# Mutations in a minibinder against a Chloroflexota SRPBCC domain-containing protein

The target was an SRPBCC domain-containing protein from Chloroflexota.

Target sequence: MPENPVGKTKSQGWEVGVSRTLPIPENKAWQMILSALALPPEDGPESIDYRPGTSFETDDGTQGEIRSYEPGRLIRMKWQPKGSNTNTTLQIRITPAKTGTRISVHHEWLADSQHREAMRAQWARILEDLKDSIT

Starting binder sequence: MRSEEEKREILEEFLKTVFGLLEDEEDKRLIRRLIRMVKRGEDIQPVILRFAIFKRSFEDRDPELYEKLKRLLEELEEEIKQ

Predicted starting complex, target first:
């Protein structure tokens, strides 16, 4: 059938979004999510240059490439976890909210609906772990 | 009430204990990095978060170690709150 299922688009393939608002400042939310993703530091020892085109590997083996970067606000990157045959696109956005800071995760170019649901669950768990770590 | 420096000392000792339980080199590399972050004076919350995610990775691949890491994290969190 030609109908696109929920979570699939012609321009981005299978995709999922997960967000959460937490009662913390934006700079803290940014540092927490970078840590959760095991991303290299933005400066100092072991840092990478966060510019479009920079390739990197996380300490848990994800291969990535920066596509967009706005310090403290947005990072968009290619994202292929160790052992995965699917090179995805992952975006993190930080925005202000009435009760704190909203962290938005958008994950695109996923392989199929099962992969989409696995990533939705994973990001939801990571955001829950983040909430728990600040209490 | 513990100071942030006291919390970092507790966290560093916790991470060294965890390091001693690991055999896989990639797992050790991650914990060694967390220890370096603590030694540099970084905030404890990002380190604890990264460890919680690391611990969860063992749930299927080493359930016995997972349960031990879970207990150790609970003890750490209690000690830090004192």
């Amino acid at each position: 059938m030609p109908e696109n299922p929920v979570g699939k688009t012609k321009s981005q393939g299978w995709e999922v979004g997960v967000s959460r608002t937490l009662p913390i400042p934006e700079n803290k939310a940014w540092q927490m999510i970078l840590s959760a993703l095991a991303l290299p530091p933005e400066d100092g020892p072991e840092s990478i240059d966060y510019r479009p085109g920079t390739s990197f590997e996380t300490d848990d083996g994800t291969q990535g490439e920066i596509r967009s970067y706005e310090p403290g606000r947005l990072i968009r990157m290619k994202w292929q976890p160790k052992g995965s045959n699917t090179n995805t696109t992952l975006q993190i956005r930080i925005t202000p909210a009435k009760t704190g800071t909203r962290i938005s995760v958008h994950h695109e170019w996923l392989a199929d609906s099962q992969h989409r649901e696995a990533m939705r669950a994973q990001w939801a768990r990571i955001l829950e772990d983040l909430k728990d770590s600040i209490t | 009430m513990r100071s942030e420096e006291e919390k970092r000392e507790i966290l560093e000792e916790f991470l060294k204990t965890v390091f001693g339980l690991l055999e896989d080199e990639e797992d050790k590399r991650l914990i060694r990095r967390l220890i370096r972050m603590v030694k540099r004076g970084e905030d404890i919350q990002p380190v604890i978060l990264r460890f919680a995610i690391f611990k969860r990775s063992f749930e299927d691949r080493d359930p016995e170690l997972y349960e031990k890491l879970k207990r150790l994290l609970e003890e750490l969190e209690e000690e830090i709150k004192q």

All structures and effects on binding described here were computed, and none was measured experimentally.

## 1. Arg50Tyr

Arg50Tyr, in binder helix 3, was predicted to bind far worse than the starting sequence. The arginine had hydrogen-bonded to the target's Ala36 backbone, packed against Ala38 and formed a salt bridge with Asp60. Tyrosine, rigid and uncharged, gave no reliable binding mode.

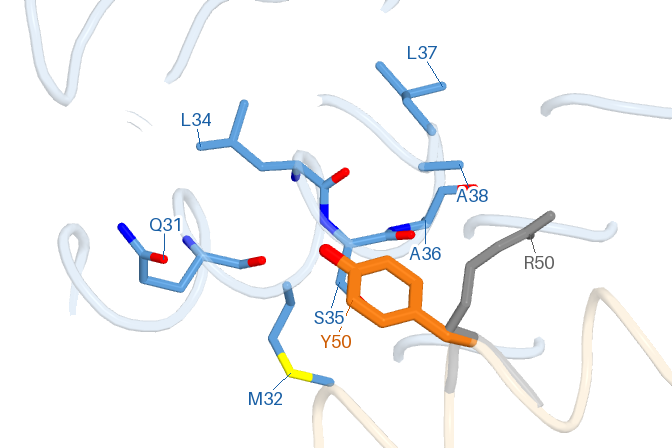
Arg50Tyr overlaid on the parent pose, with the old side chain gray, the new one orange and target residues, including Ala36 and Ala38, blue. The close-ups each come from a single predicted structure, whose polar contacts are dashed; some don't hold up in repeat predictions, and the text doesn't count them.

## 2. Gln45Asp, Lys81Arg

This candidate scored far below the parent sequence. Binder Gln45, in helix 3, had rested against target Lys28 and Met32, whereas Asp45 held no stable contact and the binder docked differently. Position 81, in helix 4, had no lasting target contact with either side chain.

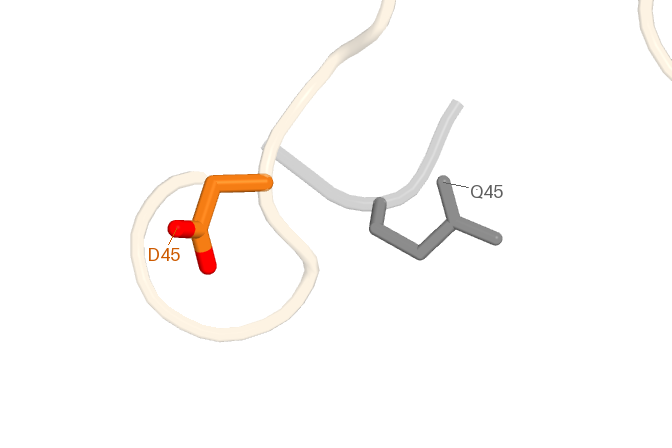
Gln45Asp, with the old binder overlaid on the new pose and no target residue near enough to draw.

## 3. Arg50Met

Predicted binding was far worse with Arg50Met, and the binder could not be placed confidently. Methionine is long and flexible but lacks the guanidinium group, suggesting that arginine's polar contacts with target Ala36 and Asp60 mattered.

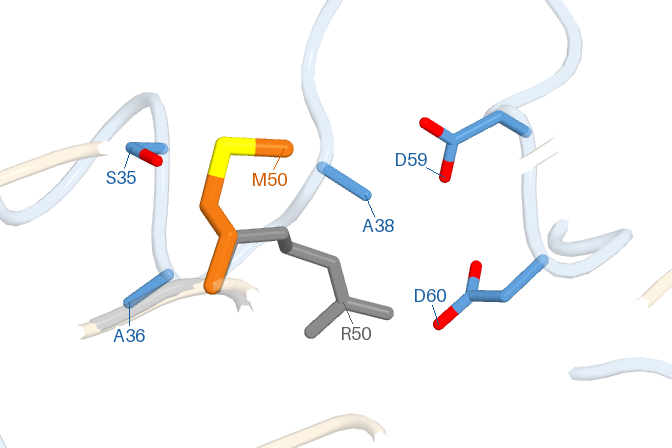
Arg50Met overlaid on the parent pose near target Ala36, Ala38 and Asp60.

## 4. Gln45Val

Gln45Val scored far below the parent sequence and left the docking uncertain. The short, branched valine may have been a poor substitute for glutamine against target Lys28 and Met32.

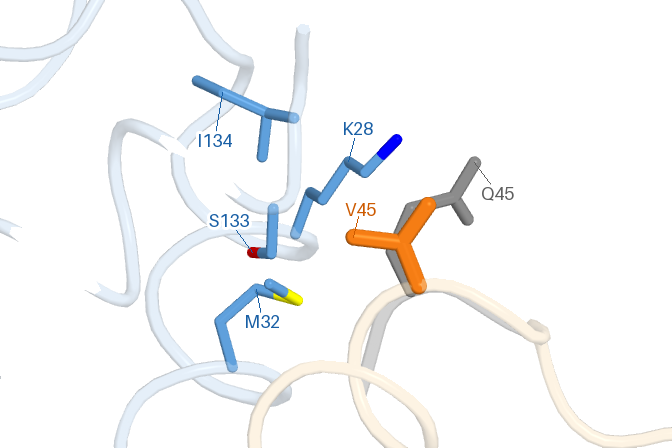
Gln45Val overlaid on the parent pose near target Lys28 and Met32.

## 5. Glu26Asp, Gln45Ser, Leu49Phe

This combination was predicted to bind worse. In binder helix 2, Asp26 kept the salt bridge to target Lys82 but lay near the like-charged target Glu57. In helix 3, Ser45 touched target Met32 but lost Lys28, while Phe49 retained leucine's contacts with target Met32, Ala36, Asp129 and Leu130. Repulsion or lost packing may have contributed.

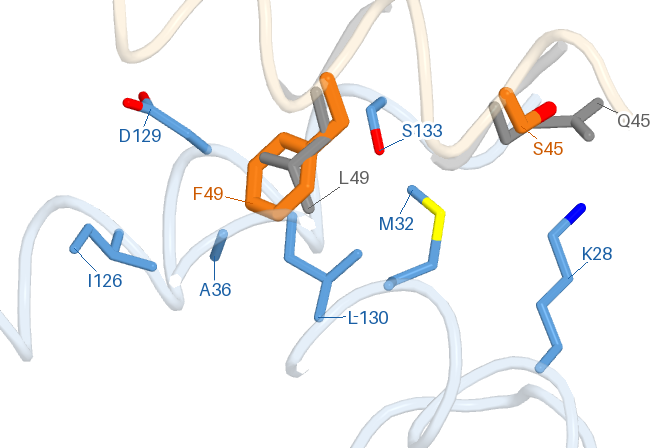
Leu49Phe and Gln45Ser with target Lys28, Met32, Ala36 and Leu130.

## 6. Arg36Lys, Arg40Lys, Gln45Leu

Together, these mutations scored far below the parent sequence. In binder helix 2, Arg36 had paired with target Glu46, and Arg40 had grazed target Pro45 and Glu46. Both lysines preserved the charge, but without a dependable pose their effects remained as unclear as that of the nonpolar Leu45.

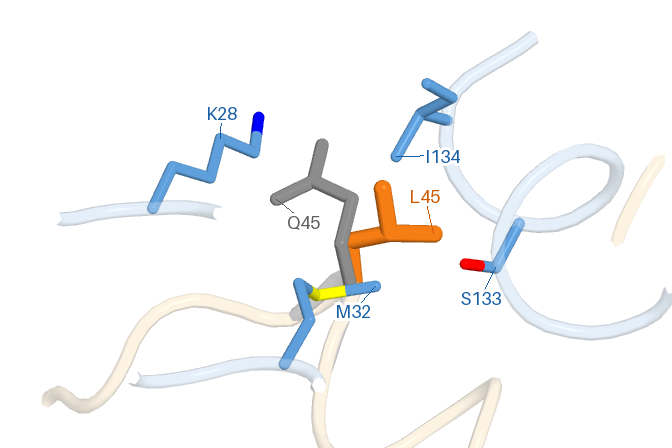
Gln45Leu overlaid on the parent pose near target Lys28 and Met32.

## 7. Arg50Asp

The Arg50Asp candidate was predicted to bind far worse, and no convincing complex emerged. Beyond removing arginine's reach, the mutation put a negative charge where target Asp59 and Asp60 could plausibly repel it.

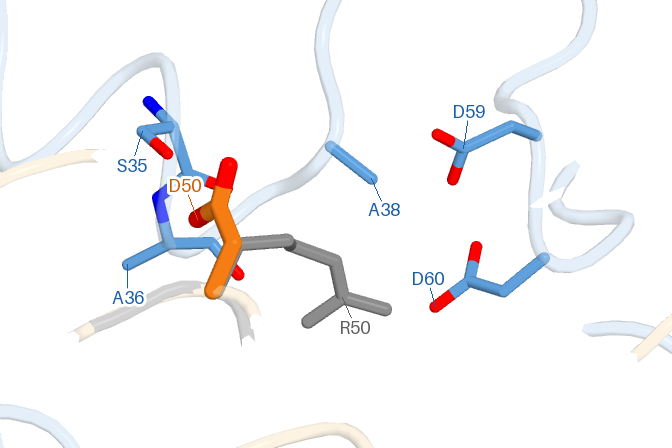
Arg50Asp overlaid on the parent pose near target Asp59 and Asp60.

## 8. Pro46Glu, Leu49Ile, Arg56Asn

These helix 3 mutations scored far below the parent sequence. Binder Pro46 had contacted target Met32 and Ser35, Leu49 had covered a largely hydrophobic patch, and Arg56 had formed a salt bridge with target Asp129, which asparagine cannot make. The new pose was unreliable, and no single mutation could be blamed.

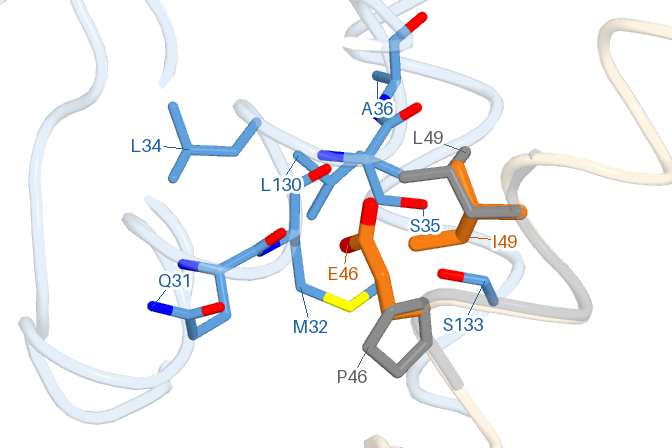
Leu49Ile and Pro46Glu overlaid on the parent pose near target Met32, Ser35 and Leu130.

## 9. Leu30Asn, Arg40Leu, Leu49Met

Far worse binding was predicted for this candidate. It replaced binder Leu30, which had leaned on target Asp59 from helix 2, removed a positive charge near target Glu46 and reshaped the side chain facing target Leu130. The modelled complex was too uncertain to reveal a cause.

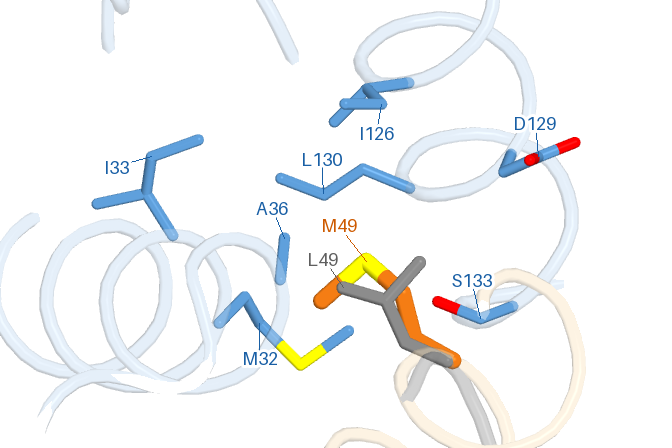
Leu49Met overlaid on the parent pose near target Met32, Ala36 and Leu130.

## 10. Arg33Asn, Gln45Asp, Leu49Val

This candidate scored above the parent sequence and replaced it. Binder Asp45 formed a salt bridge with target Lys28, packed against Met32 and Ile134, and hydrogen-bonded to the backbone and side chain of Thr135. The smaller Val49 retained target Asp129 and Leu130, while binder Ile44 and Ile48 reached target Thr135 and Ser133, respectively.

In helix 2, Asn33 hydrogen-bonded to target Asp59, replacing arginine's salt bridges to Glu46 and Asp59. Binder Arg50 switched from target Asp60 to Asp59, and binder Glu26 lost target Lys82. Because Asp45 had found no partner in candidate 2, its contacts probably depended on the accompanying mutations.

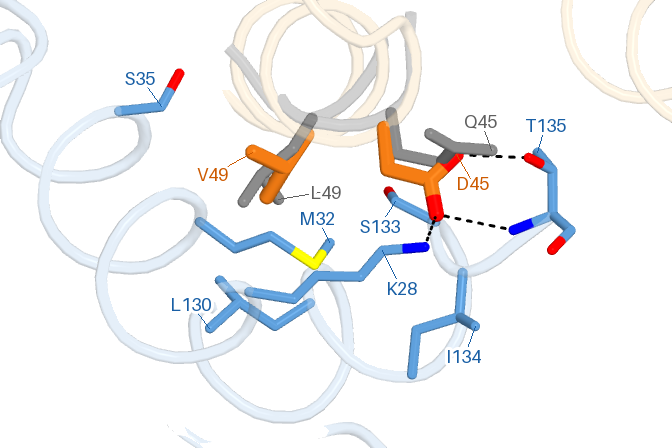
Leu49Val and Gln45Asp with target Lys28, Met32, Leu130 and Thr135.

## 11. Arg29His, Met37Glu, Arg40Tyr

These helix 2 mutations scored far below the new parent sequence, with no trustworthy pose. Binder Arg29 and Arg40 had formed salt bridges with target Asp59 and Glu46, respectively, while Met37 had only brushed target Ser35. A more negative helix probably suited these acidic loop residues poorly.

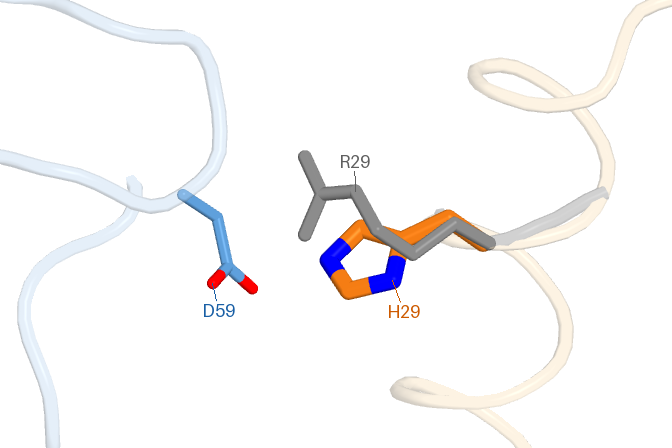
Arg29His overlaid on the parent pose near target Asp59.

## 12. Ile44Val

Ile44Val, in helix 3, was predicted to bind far worse, and its placement was uncertain. Isoleucine had packed against target Thr135. Valine may have fallen short, although that contact hardly explained so large an effect.

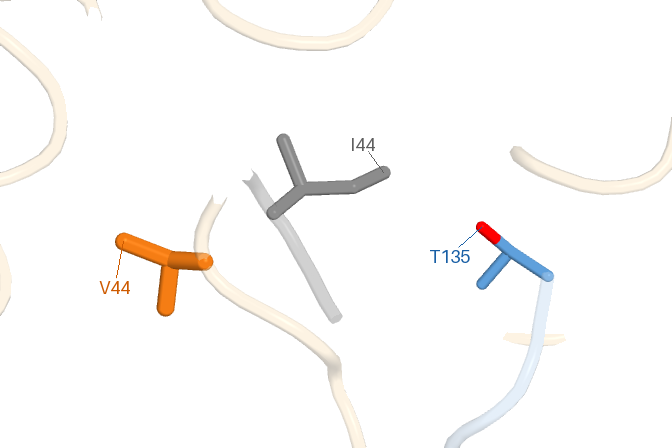
Ile44Val overlaid on the parent pose near target Thr135.

## 13. Ile48Phe, Ile80Leu

The pair scored far below the parent sequence. Binder Ile48 (helix 3) and Ile80 (helix 4) had lain against target Ser133 and Thr135, respectively. Added bulk or altered branching may have disturbed this fit, but no reliable model was obtained.

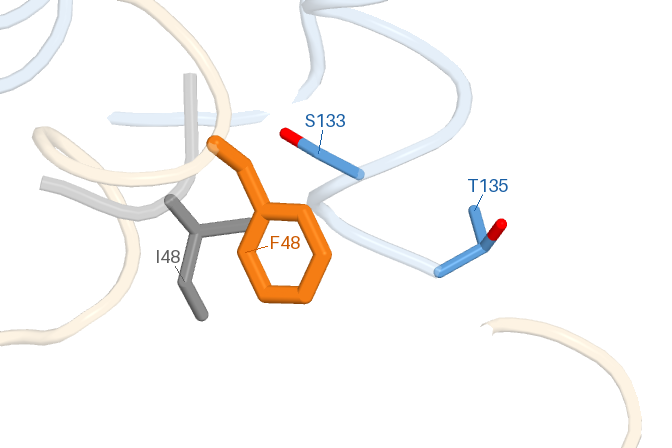
Ile48Phe with target Ser133 and Thr135.

## 14. Glu77Met

Glu77Met, in helix 4, was predicted to bind better and was carried forward. Glutamate had made only glancing contact with target Asp132, whereas methionine packed against target Ser133. The gain plausibly reflected added packing, removal of a negative charge near Asp132, or both.

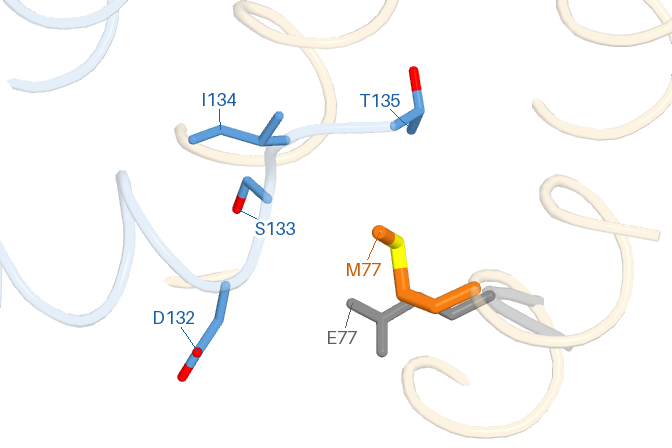
Glu77Met with target Asp132 and Ser133.

## 15. Arg50Lys

Arg50Lys scored far below the updated parent sequence. Lysine kept the packing and backbone hydrogen bond that arginine now made with target Ser35, but lost Ala36 and Ala38. Binder Arg29, Leu30 and Asn33 also lost interactions with target Asp59. Positive charge alone therefore appeared insufficient.

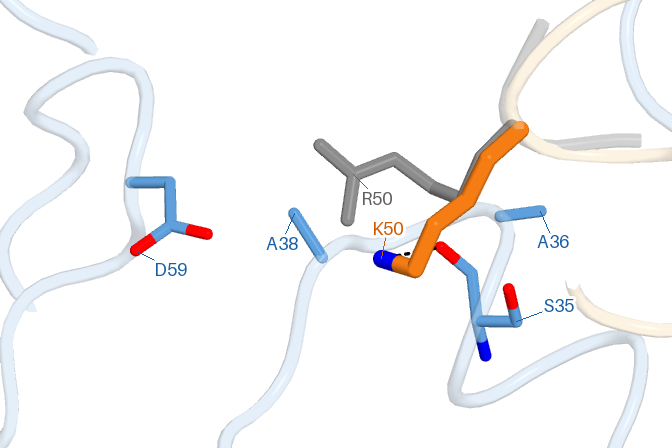
Arg50Lys with target Ser35, Ala36, Ala38 and Asp59.

## 16. Arg50Met

In this background, Arg50Met was again predicted to bind far worse, with no well-defined pose. Methionine could not reproduce arginine's hydrogen bond to the target Ser35 backbone, consistent with a need for the guanidinium group.

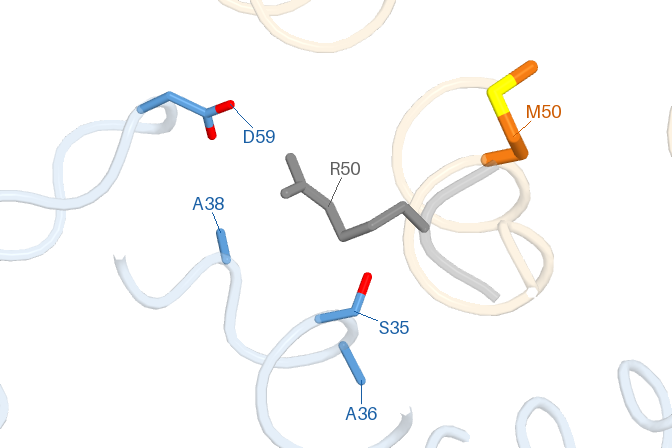
Arg50Met overlaid on the parent pose near target Ser35, Ala36 and Ala38.

## 17. Pro46Val, Ile53Val

These helix 3 mutations scored above the parent sequence, and both were retained. Binder Val46 preserved proline's contacts with target Gln31, Met32 and Ser35, while Val53 kept target Ala36 but lost Ile126. Binder Asp43 gained a salt bridge with target Lys28, and Val49 reached target Ser133. Binder Asn33 and Arg50 lost their hydrogen bonds to target Asp59 and Ser35. The helix may have settled more favorably, but contacts at the mutated positions did not explain the gain.

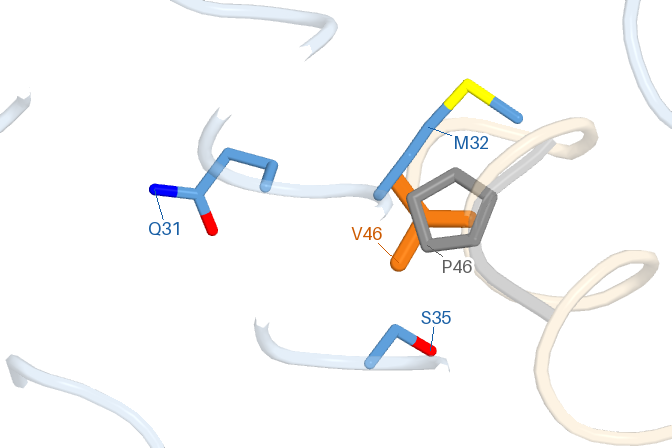
Pro46Val with target Gln31, Met32 and Ser35.

## 18. Val49Leu

The reversion Val49Leu was predicted to bind worse. Leucine regained target Ala36 but gave up Ser133, which binder Asp45 now touched, and binder Ile44 lost target Thr135. The longer side chain may have shifted helix 3 against the target's C-terminal end.

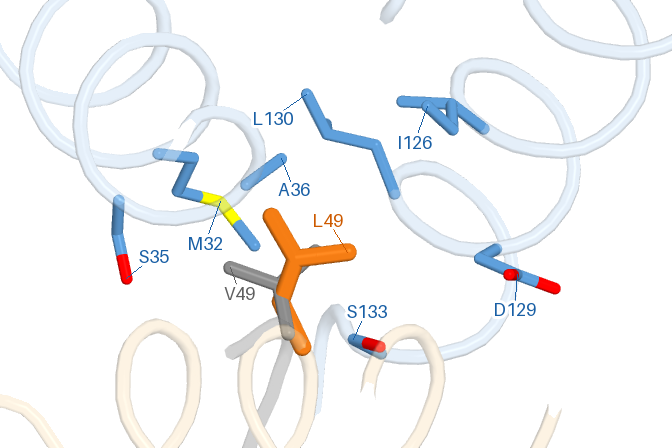
Val49Leu with target Met32, Ala36, Leu130 and Ser133.

## 19. Arg29Lys, Asn33Asp

This candidate scored about level with the parent sequence and was not adopted. Binder Lys29 lost arginine's hydrogen bond to the target Asp59 backbone. Binder Asn33 had only skimmed target Glu46, and Asp33 lay near the like-charged Asp59. These seemingly unfavorable changes were tolerated together, suggesting that this edge contributed little.

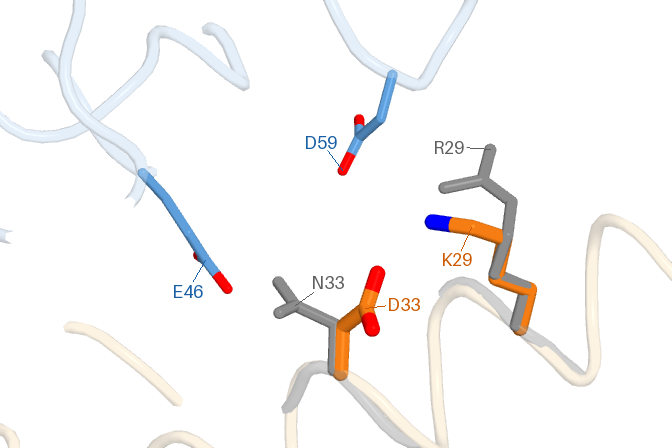
Asn33Asp and Arg29Lys with target Glu46 and Asp59.

## Final design and target preferences

Candidate 17 was the best overall and was predicted to bind far better than the starting sequence, with a confidently modelled interface. It carried Arg33Asn, Gln45Asp, Pro46Val, Leu49Val, Ile53Val and Glu77Met.

Final binder sequence: MRSEEEKREILEEFLKTVFGLLEDEEDKRLIRNLIRMVKRGEDIDVVIVRFAVFKRSFEDRDPELYEKLKRLLEELMEEIKQ

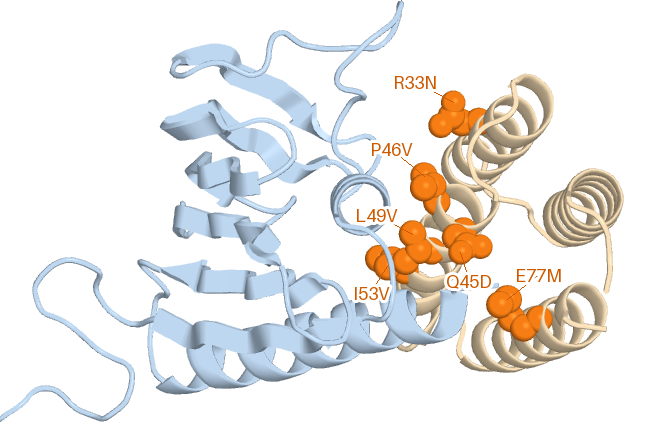
The final complex, with the target pale blue, the binder pale orange and side chains differing from the start as orange spheres.

The predictions favored an interface carried by binder helix 3, with compact nonpolar side chains against the target surface around Met32, Ala36 and Leu130. Valine outscored leucine at position 49, while valines at 46 and 53 were supported only as a pair. Acidic binder residues at 43 and 45 complemented target Lys28, although Asp45 gained its contacts only alongside Asn33 and Val49. Hydrophobic binder Ile44, Ile48, Met77 and Ile80 covered target Ser133 and Thr135, and binder arginines at 36, 50 and 56 paired with target Glu46, Asp59 and Asp129, respectively.

The predictions disfavored every tested replacement of binder Arg50, even lysine, as well as shortening Ile44. Combined mutations also argued, less directly, against an aromatic side chain at position 48 and against making helix 2 much more negative opposite the target's acidic loops.